The target was the 1,4-alpha-glucan branching protein from Psychromonas.

Target sequence: MSIKKQYLKSKPEVKITFEIESKDAADADSISLLSEHNDWQTIEFKKLKSGKFKVAFNVSTATCEGFQYIFQVTNSTGEQSMLLPTGADNYVDNGMNDGGQNAVLKIA

Starting nanobody, numbered sequentially rather than by an antibody scheme: QLQLVESGGGLVQAGGSLRLSCTASGSISQGGWFRQGPGKEREFVAYIYLYSDYTYYADSVKGRFTISRDNAKNTLYLQMNSLKSEDTAVYYCAARAIGGRGEFVWGKGTRVTVSS

In silico complex, binder last:
Amino acid sequence: MSIKKQYLKSKPEVKITFEIESKDAADADSISLLSEHNDWQTIEFKKLKSGKFKVAFNVSTATCEGFQYIFQVTNSTGEQSMLLPTGADNYVDNGMNDGGQNAVLKIA
Amino acid sequence: QLQLVESGGGLVQAGGSLRLSCTASGSISQGGWFRQGPGKEREFVAYIYLYSDYTYYADSVKGRFTISRDNAKNTLYLQMNSLKSEDTAVYYCAARAIGGRGEFVWGKGTRVTVSS
Repeated sequence: MSIKKQYLKSKPEVKITFEIESKDAADADSISLLSEHNDWQTIEFKKLKSGKFKVAFNVSTATCEGFQYIFQVTNSTGEQSMLLPTGADNYVDNGMNDGGQNAVLKIA
Repeated sequence: QLQLVESGGGLVQAGGSLRLSCTASGSISQGGWFRQGPGKEREFVAYIYLYSDYTYYADSVKGRFTISRDNAKNTLYLQMNSLKSEDTAVYYCAARAIGGRGEFVWGKGTRVTVSS
């Protein structure tokens, strides 16, 4: 699992890239990002020929100090589950009083 | 400021059905239902991410309860079938607002009583 932050010189933005191997994603057939930065709308990871999954997007450094996120994984039988991503800057209670957490990425 | 209003509670016989509604004053990104039975702590029931297909249920209600949404009406629903006396509780809606800080907002609850 890798997280890359690329701060732009010409505008107050950072390009965020998540990359995860299938073996670290419960052998998922597909992965989607659910994230506070876009009001929890799904962004599907692209599955690469290598078997890695990758997603990239920009976040405003002027208006965003950080955001919560989690991965939704779908297995080969179509069953869906949530995966707590590794390598986050922090982890917080997801607010459901079920013991679950969300990952947090720091931006500014 | 986001406000949530639950409705649809009432008295029902065991084996019966009820449908709860939670209407939000604005757009929400995710939300769910929680309940508190007499003398018990509030417990999770069901949750939905409004912009994905993902739903999640407590083991005690799987197969009997269904959470759904109508995004145009800013409304969550809980269809409760095959009701049991242990489902007697005050049911609370909670949701995260679009454009907010990501904190949950809670409704005031609606009472469900399941009689034998």

All structures and effects on binding described here were computed, and none was measured.

## Variant 1: Y54L

Y54L made the nanobody far less likely to bind, by the model. Tyr54, in the binder's CDR2, had lain against the target strand residues Gln80, Ser81 and Met82. With leucine the complex could not be placed reliably, suggesting that this strand needed the broad face of a ring. The starting design remained the running best.

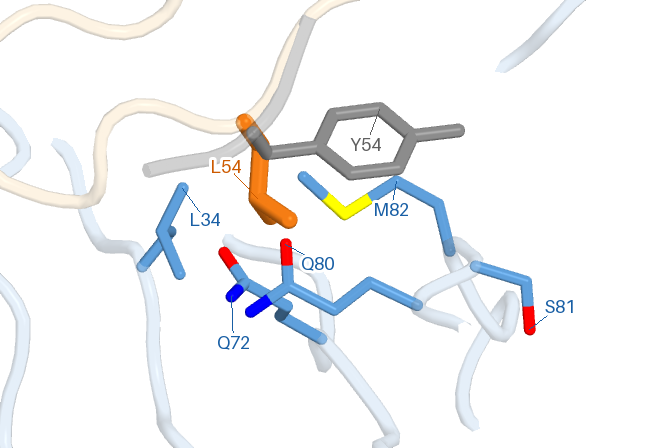
Y54L laid onto the earlier pose near target Gln80, Ser81 and Met82, with the old side chain gray, the new one orange and target residues blue. Only one of the repeated predictions is pictured each time, with dashes for its possible hydrogen bonds; the text follows the consensus of the predictions, so the two can differ.

## Variant 2: Y51G

Y51G was predicted to be helpful and became the running best. The CDR2 tyrosine had rested on target Gln41, whereas glycine only grazed the loop from Trp40 to Thr42. That contact was evidently dispensable, and removing the ring may have let CDR2 settle more comfortably.

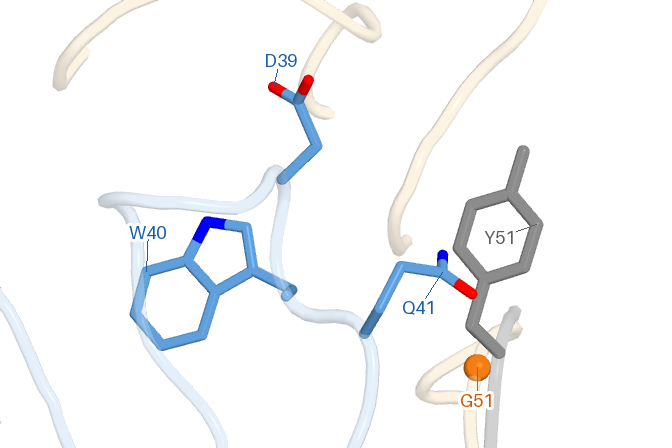
Y51G beside target Asp39, Trp40 and Gln41.

## Variant 3: R96S

The model judged R96S very harmful, and it was dropped. Arg96, in the binder's CDR3, had donated a hydrogen bond to the backbone of target Asn94. Serine, which lacks both the reach and the charge of arginine, gave no dependable binding arrangement.

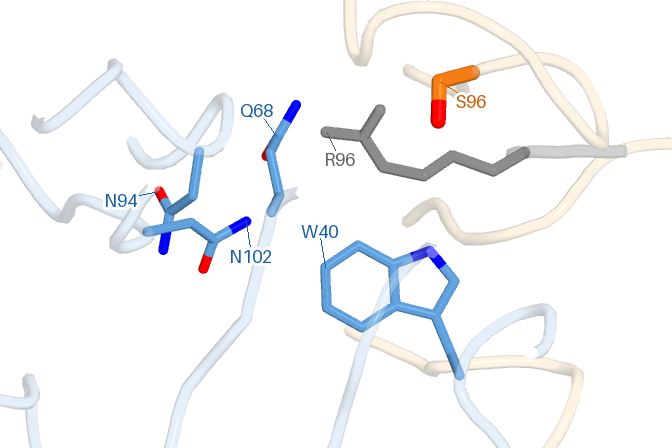
R96S with target Trp40, Gln68, Asn94 and Asn102.

## Variant 4: G51Q+G99F+R101Y

With G51Q+G99F+R101Y, predicted binding became far less likely. In the running best, binder Gly99 made a backbone hydrogen bond to target Asp39, while binder Arg101 formed a salt bridge with target Glu36 and bonded to the Gly66 backbone. The variant removed that charge and replaced two flexible glycines, but its placement was uncertain and no single substitution could be blamed.

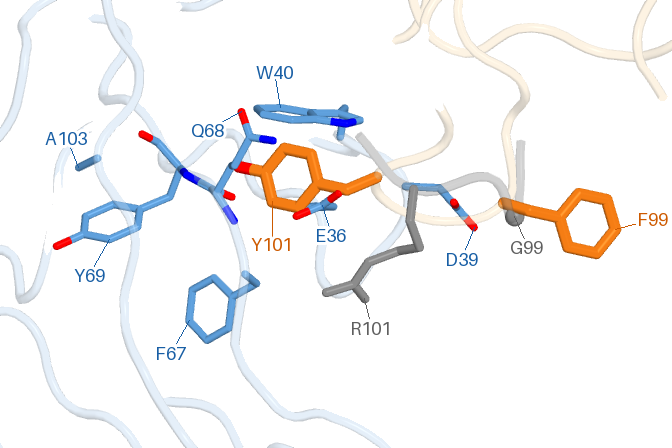
R101Y and G99F laid onto the earlier pose near target Glu36, Asp39, Trp40 and Phe67.

## Variant 5: Y49R+G51R+Y54T

Y49R+G51R+Y54T was predicted to be severely harmful. Binder Tyr49 had covered target Leu34 and Met82, and binder Tyr54 had met Gln72 and the stretch from Gln80 to Met82. No credible complex emerged. Losing both rings while adding two positive charges near a partly hydrophobic surface was a plausible cause.

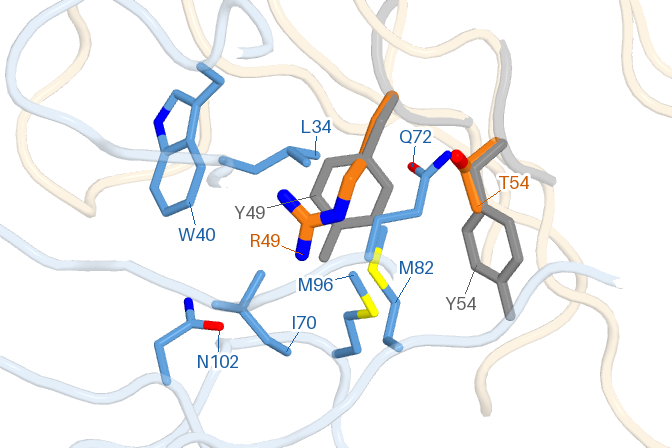
Y49R and Y54T superimposed on the earlier pose, with target Leu34, Trp40, Gln72 and Met82.

## Variant 6: Y49N

Y49N alone left the design much less likely to bind, by the model. Asparagine only brushed target Leu34 and Trp40 and no longer reached Met82. A new contact between binder Ser29 and target Asp39 did not compensate. The short polar amide was probably a poor cover for this hydrophobic patch.

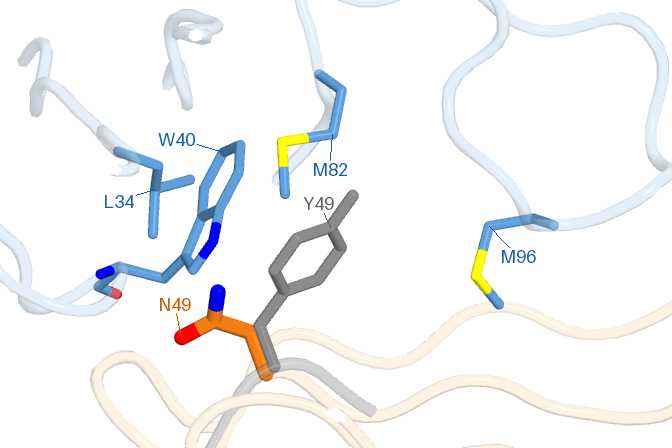
Y49N among target Leu34, Trp40, Met82 and Met96.

## Variant 7: Y47I

Y47I, at the edge of CDR2, was strongly harmful in the prediction. Isoleucine kept the tyrosine's contact with target Met96, but the interface shifted elsewhere. Binder Ser52 lost its hydrogen bond to target Gln72, and binder Tyr54 and Arg101 lost their packing against Ser81 and Glu36, respectively. New contacts with target Asp39, Trp40 and Thr42 apparently did not offset this.

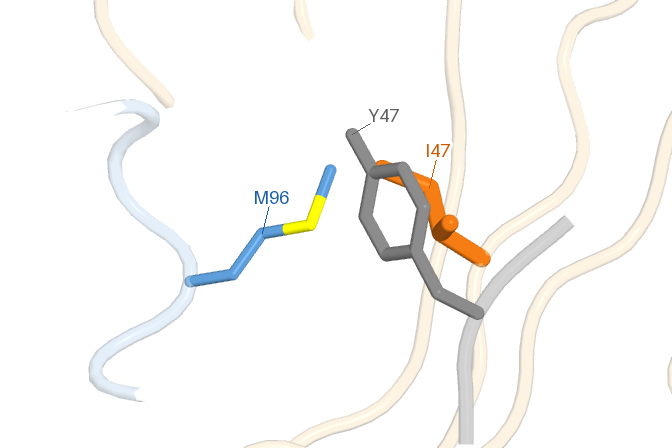
Y47I next to target Met96.

## Variant 8: F104L

F104L was predicted to be harmless but offered no gain, so it was not kept. In CDR3, phenylalanine had touched target Gly95 and Met96, while leucine held only Gly95. The hydrogen bond from binder Arg96 to target Asn94 also disappeared, suggesting that its loss alone did not explain the R96S result.

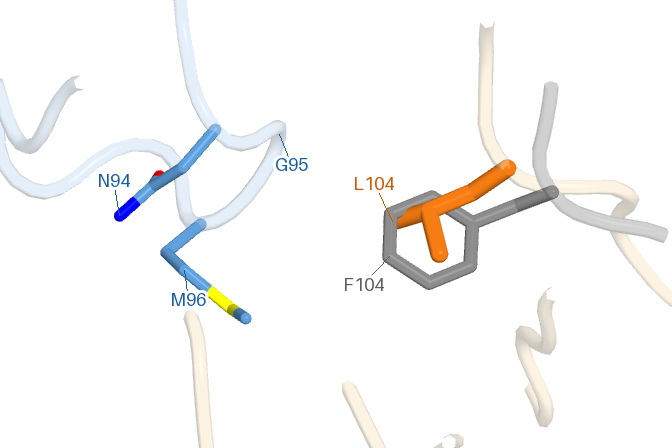
F104L beside target Asn94, Gly95 and Met96.

## Variant 9: L50I+S52A+R96K

By the model, L50I+S52A+R96K was more likely to bind, and all three substitutions joined Y51G in the running best. Binder position 50 had no persistent target contact before or after. Position 52 exchanged a hydrogen bond to target Gln72 for nonpolar contact with Leu34. Binder Lys96 kept the positive charge but gave up the bond to target Asn94, only skimming Trp40, Gln68 and Asn102. The fit of alanine against leucine may have helped, although the contributions could not be separated.

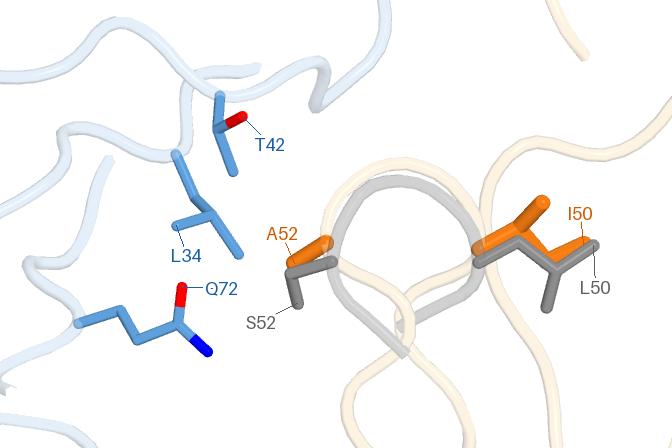
S52A and L50I with target Leu34, Thr42 and Gln72.

## Variant 10: Y49I

Y49I was predicted to be harmful. The tyrosine's packing against target Leu34 and Met82 gave way to glancing contacts with these residues and Trp40. Binder Ser29 also lost target Trp40, and binder Tyr54 lost Ser81. Hydrophobicity alone thus seemed insufficient without the ring's size and reach.

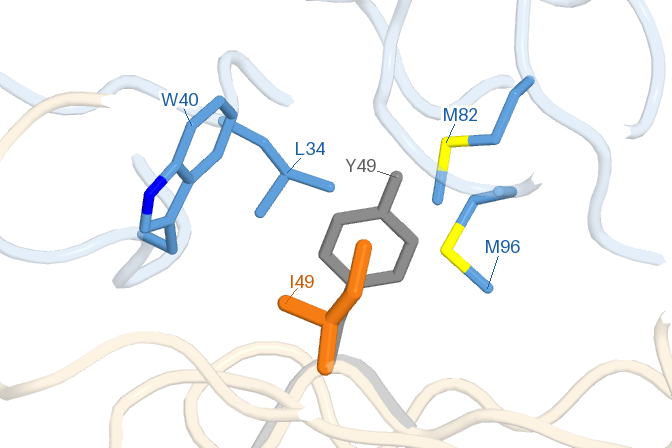
Y49I among target Leu34, Trp40, Met82 and Met96.

## Variant 11: G100N

G100N left the modelled likelihood of binding essentially unchanged and was not adopted. This CDR3 glycine had lightly touched target Glu36 and Asp39, and asparagine retained only the latter contact. The backbone hydrogen bond from binder Gly102 to target Glu36 was lost without evident cost.

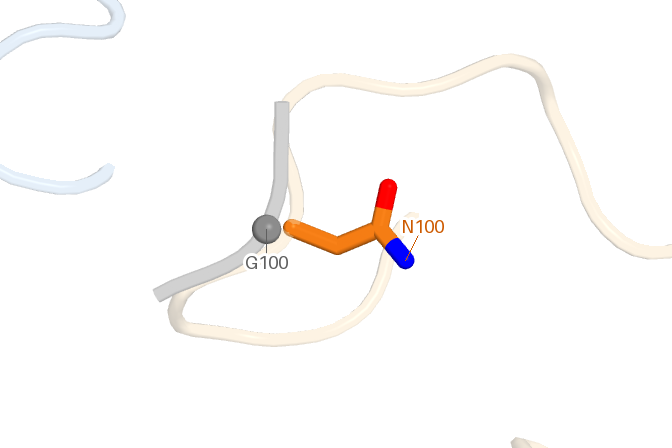
G100N, with no target residue close enough to be drawn.

## Variant 12: G99L

G99L made binding far less likely, according to the model. Its backbone hydrogen bond to target Asp39 survived, and binder Tyr56 gained a bond to target Asp98. However, target Glu36 lost its salt bridge and packing with binder Arg101, along with its bond to Gly102. Glycine may have allowed a CDR3 shape that engaged Glu36 and Asp39 together.

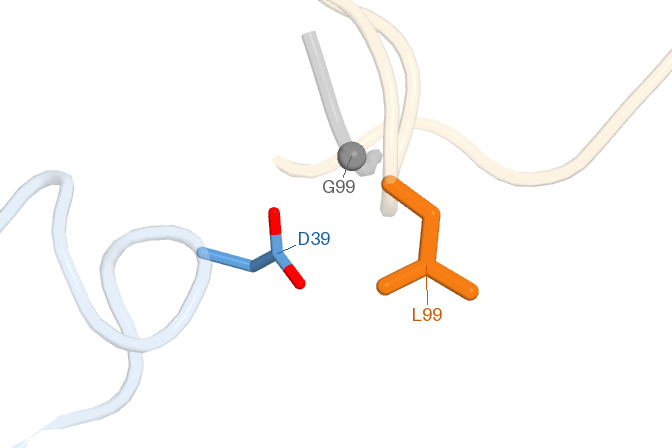
G99L next to target Asp39.

## Variant 13: Y49K+K96M+I98K

The prediction for Y49K+K96M+I98K was one of great harm, and no trustworthy pose was found. Lysines replaced binder Tyr49, which had covered target Leu34 and Met82, and binder Ile98, which had leaned on target Asp39. Methionine removed the charge at the lightly engaged position 96. Given the single substitutions at 49, losing that ring might have been enough.

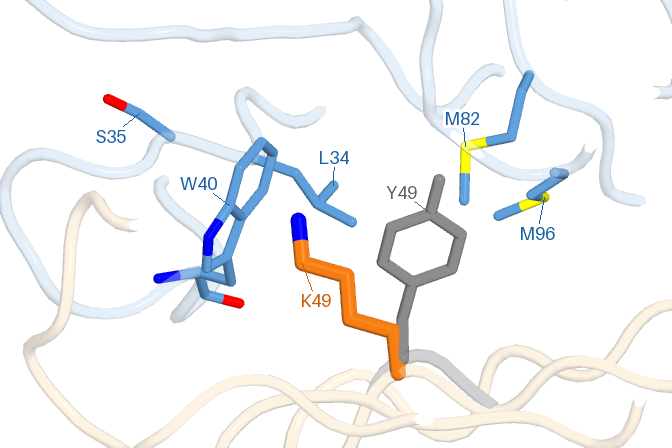
Y49K laid onto the earlier pose near target Leu34, Trp40, Met82 and Met96.

## Variant 14: Q30I

Q30I, in CDR1, was predicted to be helpful and was carried into the running best. Like glutamine, isoleucine sat against target Trp40, but its nonpolar side chain probably suited the indole ring better. Binder Tyr49 also gained contacts with target Trp40 and Met96, and binder Phe104 regained Met96, consistent with a tighter hydrophobic cluster.

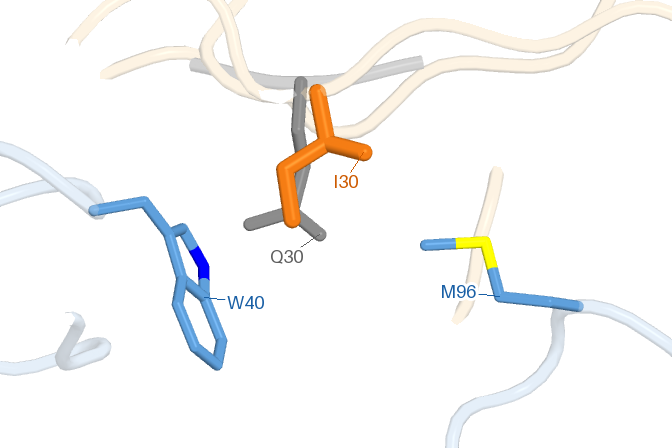
Q30I with target Trp40 and Met96.

## Variant 15: S29I+R101Y+F104Y

The design carrying S29I+R101Y+F104Y was less likely to bind, by the model. Binder position 29 still met target Asp39 and Trp40, and position 104 still met Gly95 and Met96. Binder Tyr101 lay against target Glu36 and Phe67 but lacked arginine's charge and its bond to the Gly66 backbone. Binder Gly102 also lost its bond to Glu36. These losses pointed to position 101, though it was not tested alone.

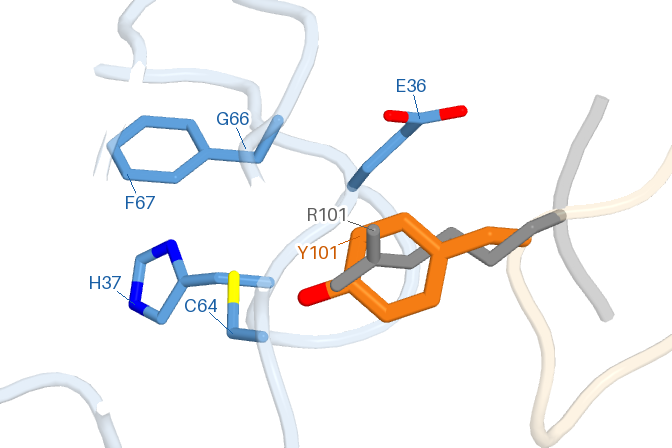
R101Y near target Glu36, Gly66 and Phe67.

## Variant 16: A52Q

A52Q was predicted to be highly harmful. Alanine had fitted against target Leu34, whereas glutamine contacted Thr42 instead, and binder Tyr54 lost target Ser81. The site, which had accepted serine and alanine, probably had little room for a longer side chain.

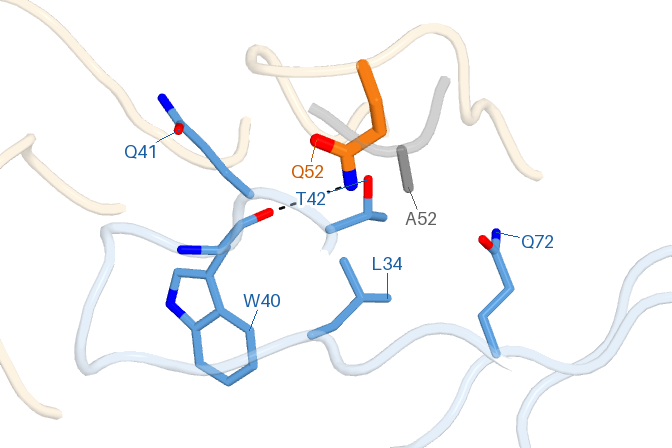
A52Q with target Leu34, Thr42 and Gln72.

## Variant 17: Y47I

Repeated on the updated running best, Y47I was predicted to be neutral, and tyrosine was retained. Isoleucine again held target Met96, and binder Tyr56 gained a hydrogen bond to target Asp98. None of the losses seen in variant 7 recurred, so the effect appeared to depend on the surrounding sequence.

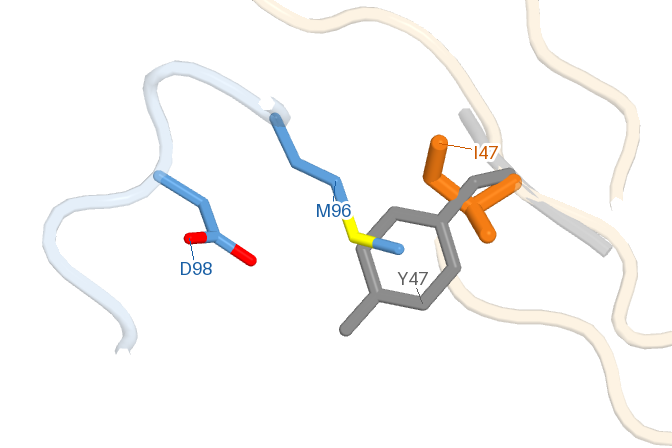
Y47I with target Met96 and Asp98.

## Variant 18: Y49L+G99D+F104V

Y49L+G99D+F104V was far less likely to bind, by the model, which could not settle on a complex. Binder Tyr49 had spanned target Trp40, Met82 and Met96, and binder Phe104 had covered Gly95 and Met96. Both rings were lost, and an acid replaced the glycine bonded to target Asp39. Poorer packing and charge repulsion may both have contributed.

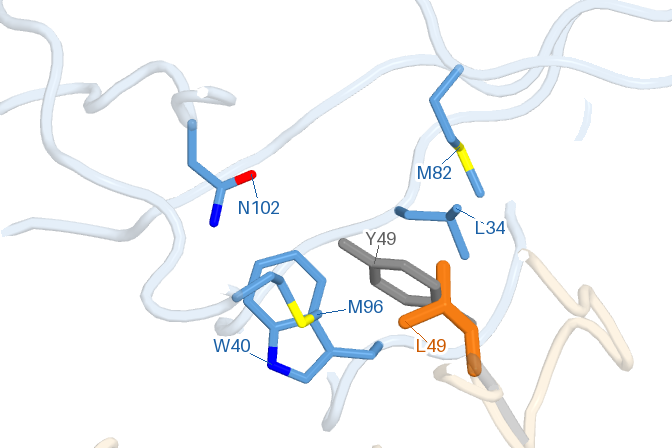
Y49L superimposed on the earlier pose among target Leu34, Trp40, Met82 and Met96.

## The resulting design

The best design overall was variant 14, which carried Q30I+L50I+Y51G+S52A+R96K. By the model, it was far more likely to bind than the starting nanobody, and its interface was predicted with confidence.

Final sequence: QLQLVESGGGLVQAGGSLRLSCTASGSISIGGWFRQGPGKEREFVAYIYIGADYTYYADSVKGRFTISRDNAKNTLYLQMNSLKSEDTAVYYCAAKAIGGRGEFVWGKGTRVTVSS

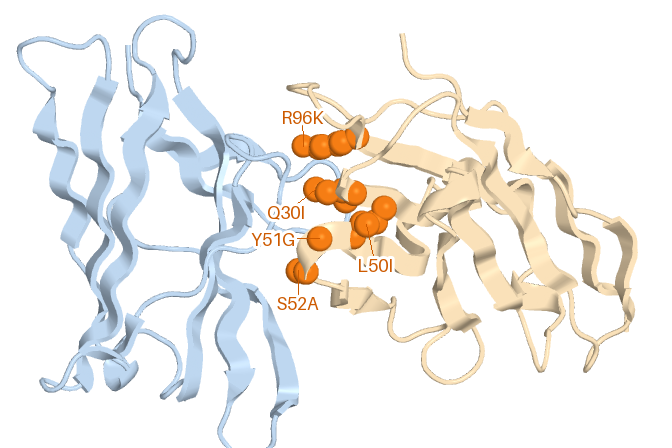
The final complex, with the target pale blue, the binder pale orange and side chains that differ from the start as orange spheres.

The predictions favored a binder that covered the target's hydrophobic Leu34, Trp40, Met82 and Met96. On the binder, this meant tyrosine at 49, tyrosine at 54 along the target's Gln80 to Met82 strand, and nonpolar isoleucine at 30, with small residues at 51 and 52. Binder Phe34, Tyr47 and Phe104 surrounded target Met96, although leucine was tolerated at 104, and isoleucine at 47 in one of two backgrounds.

At the target's acidic Glu36 and Asp39, the predictions favored a CDR3 with glycine at 99 and, on less direct evidence, arginine at 101. A long basic side chain appeared to suit position 96. They argued against replacing the rings at 49 or 54 with aliphatic or polar groups, adding bulk at 52 or 99, and shortening position 96 to serine.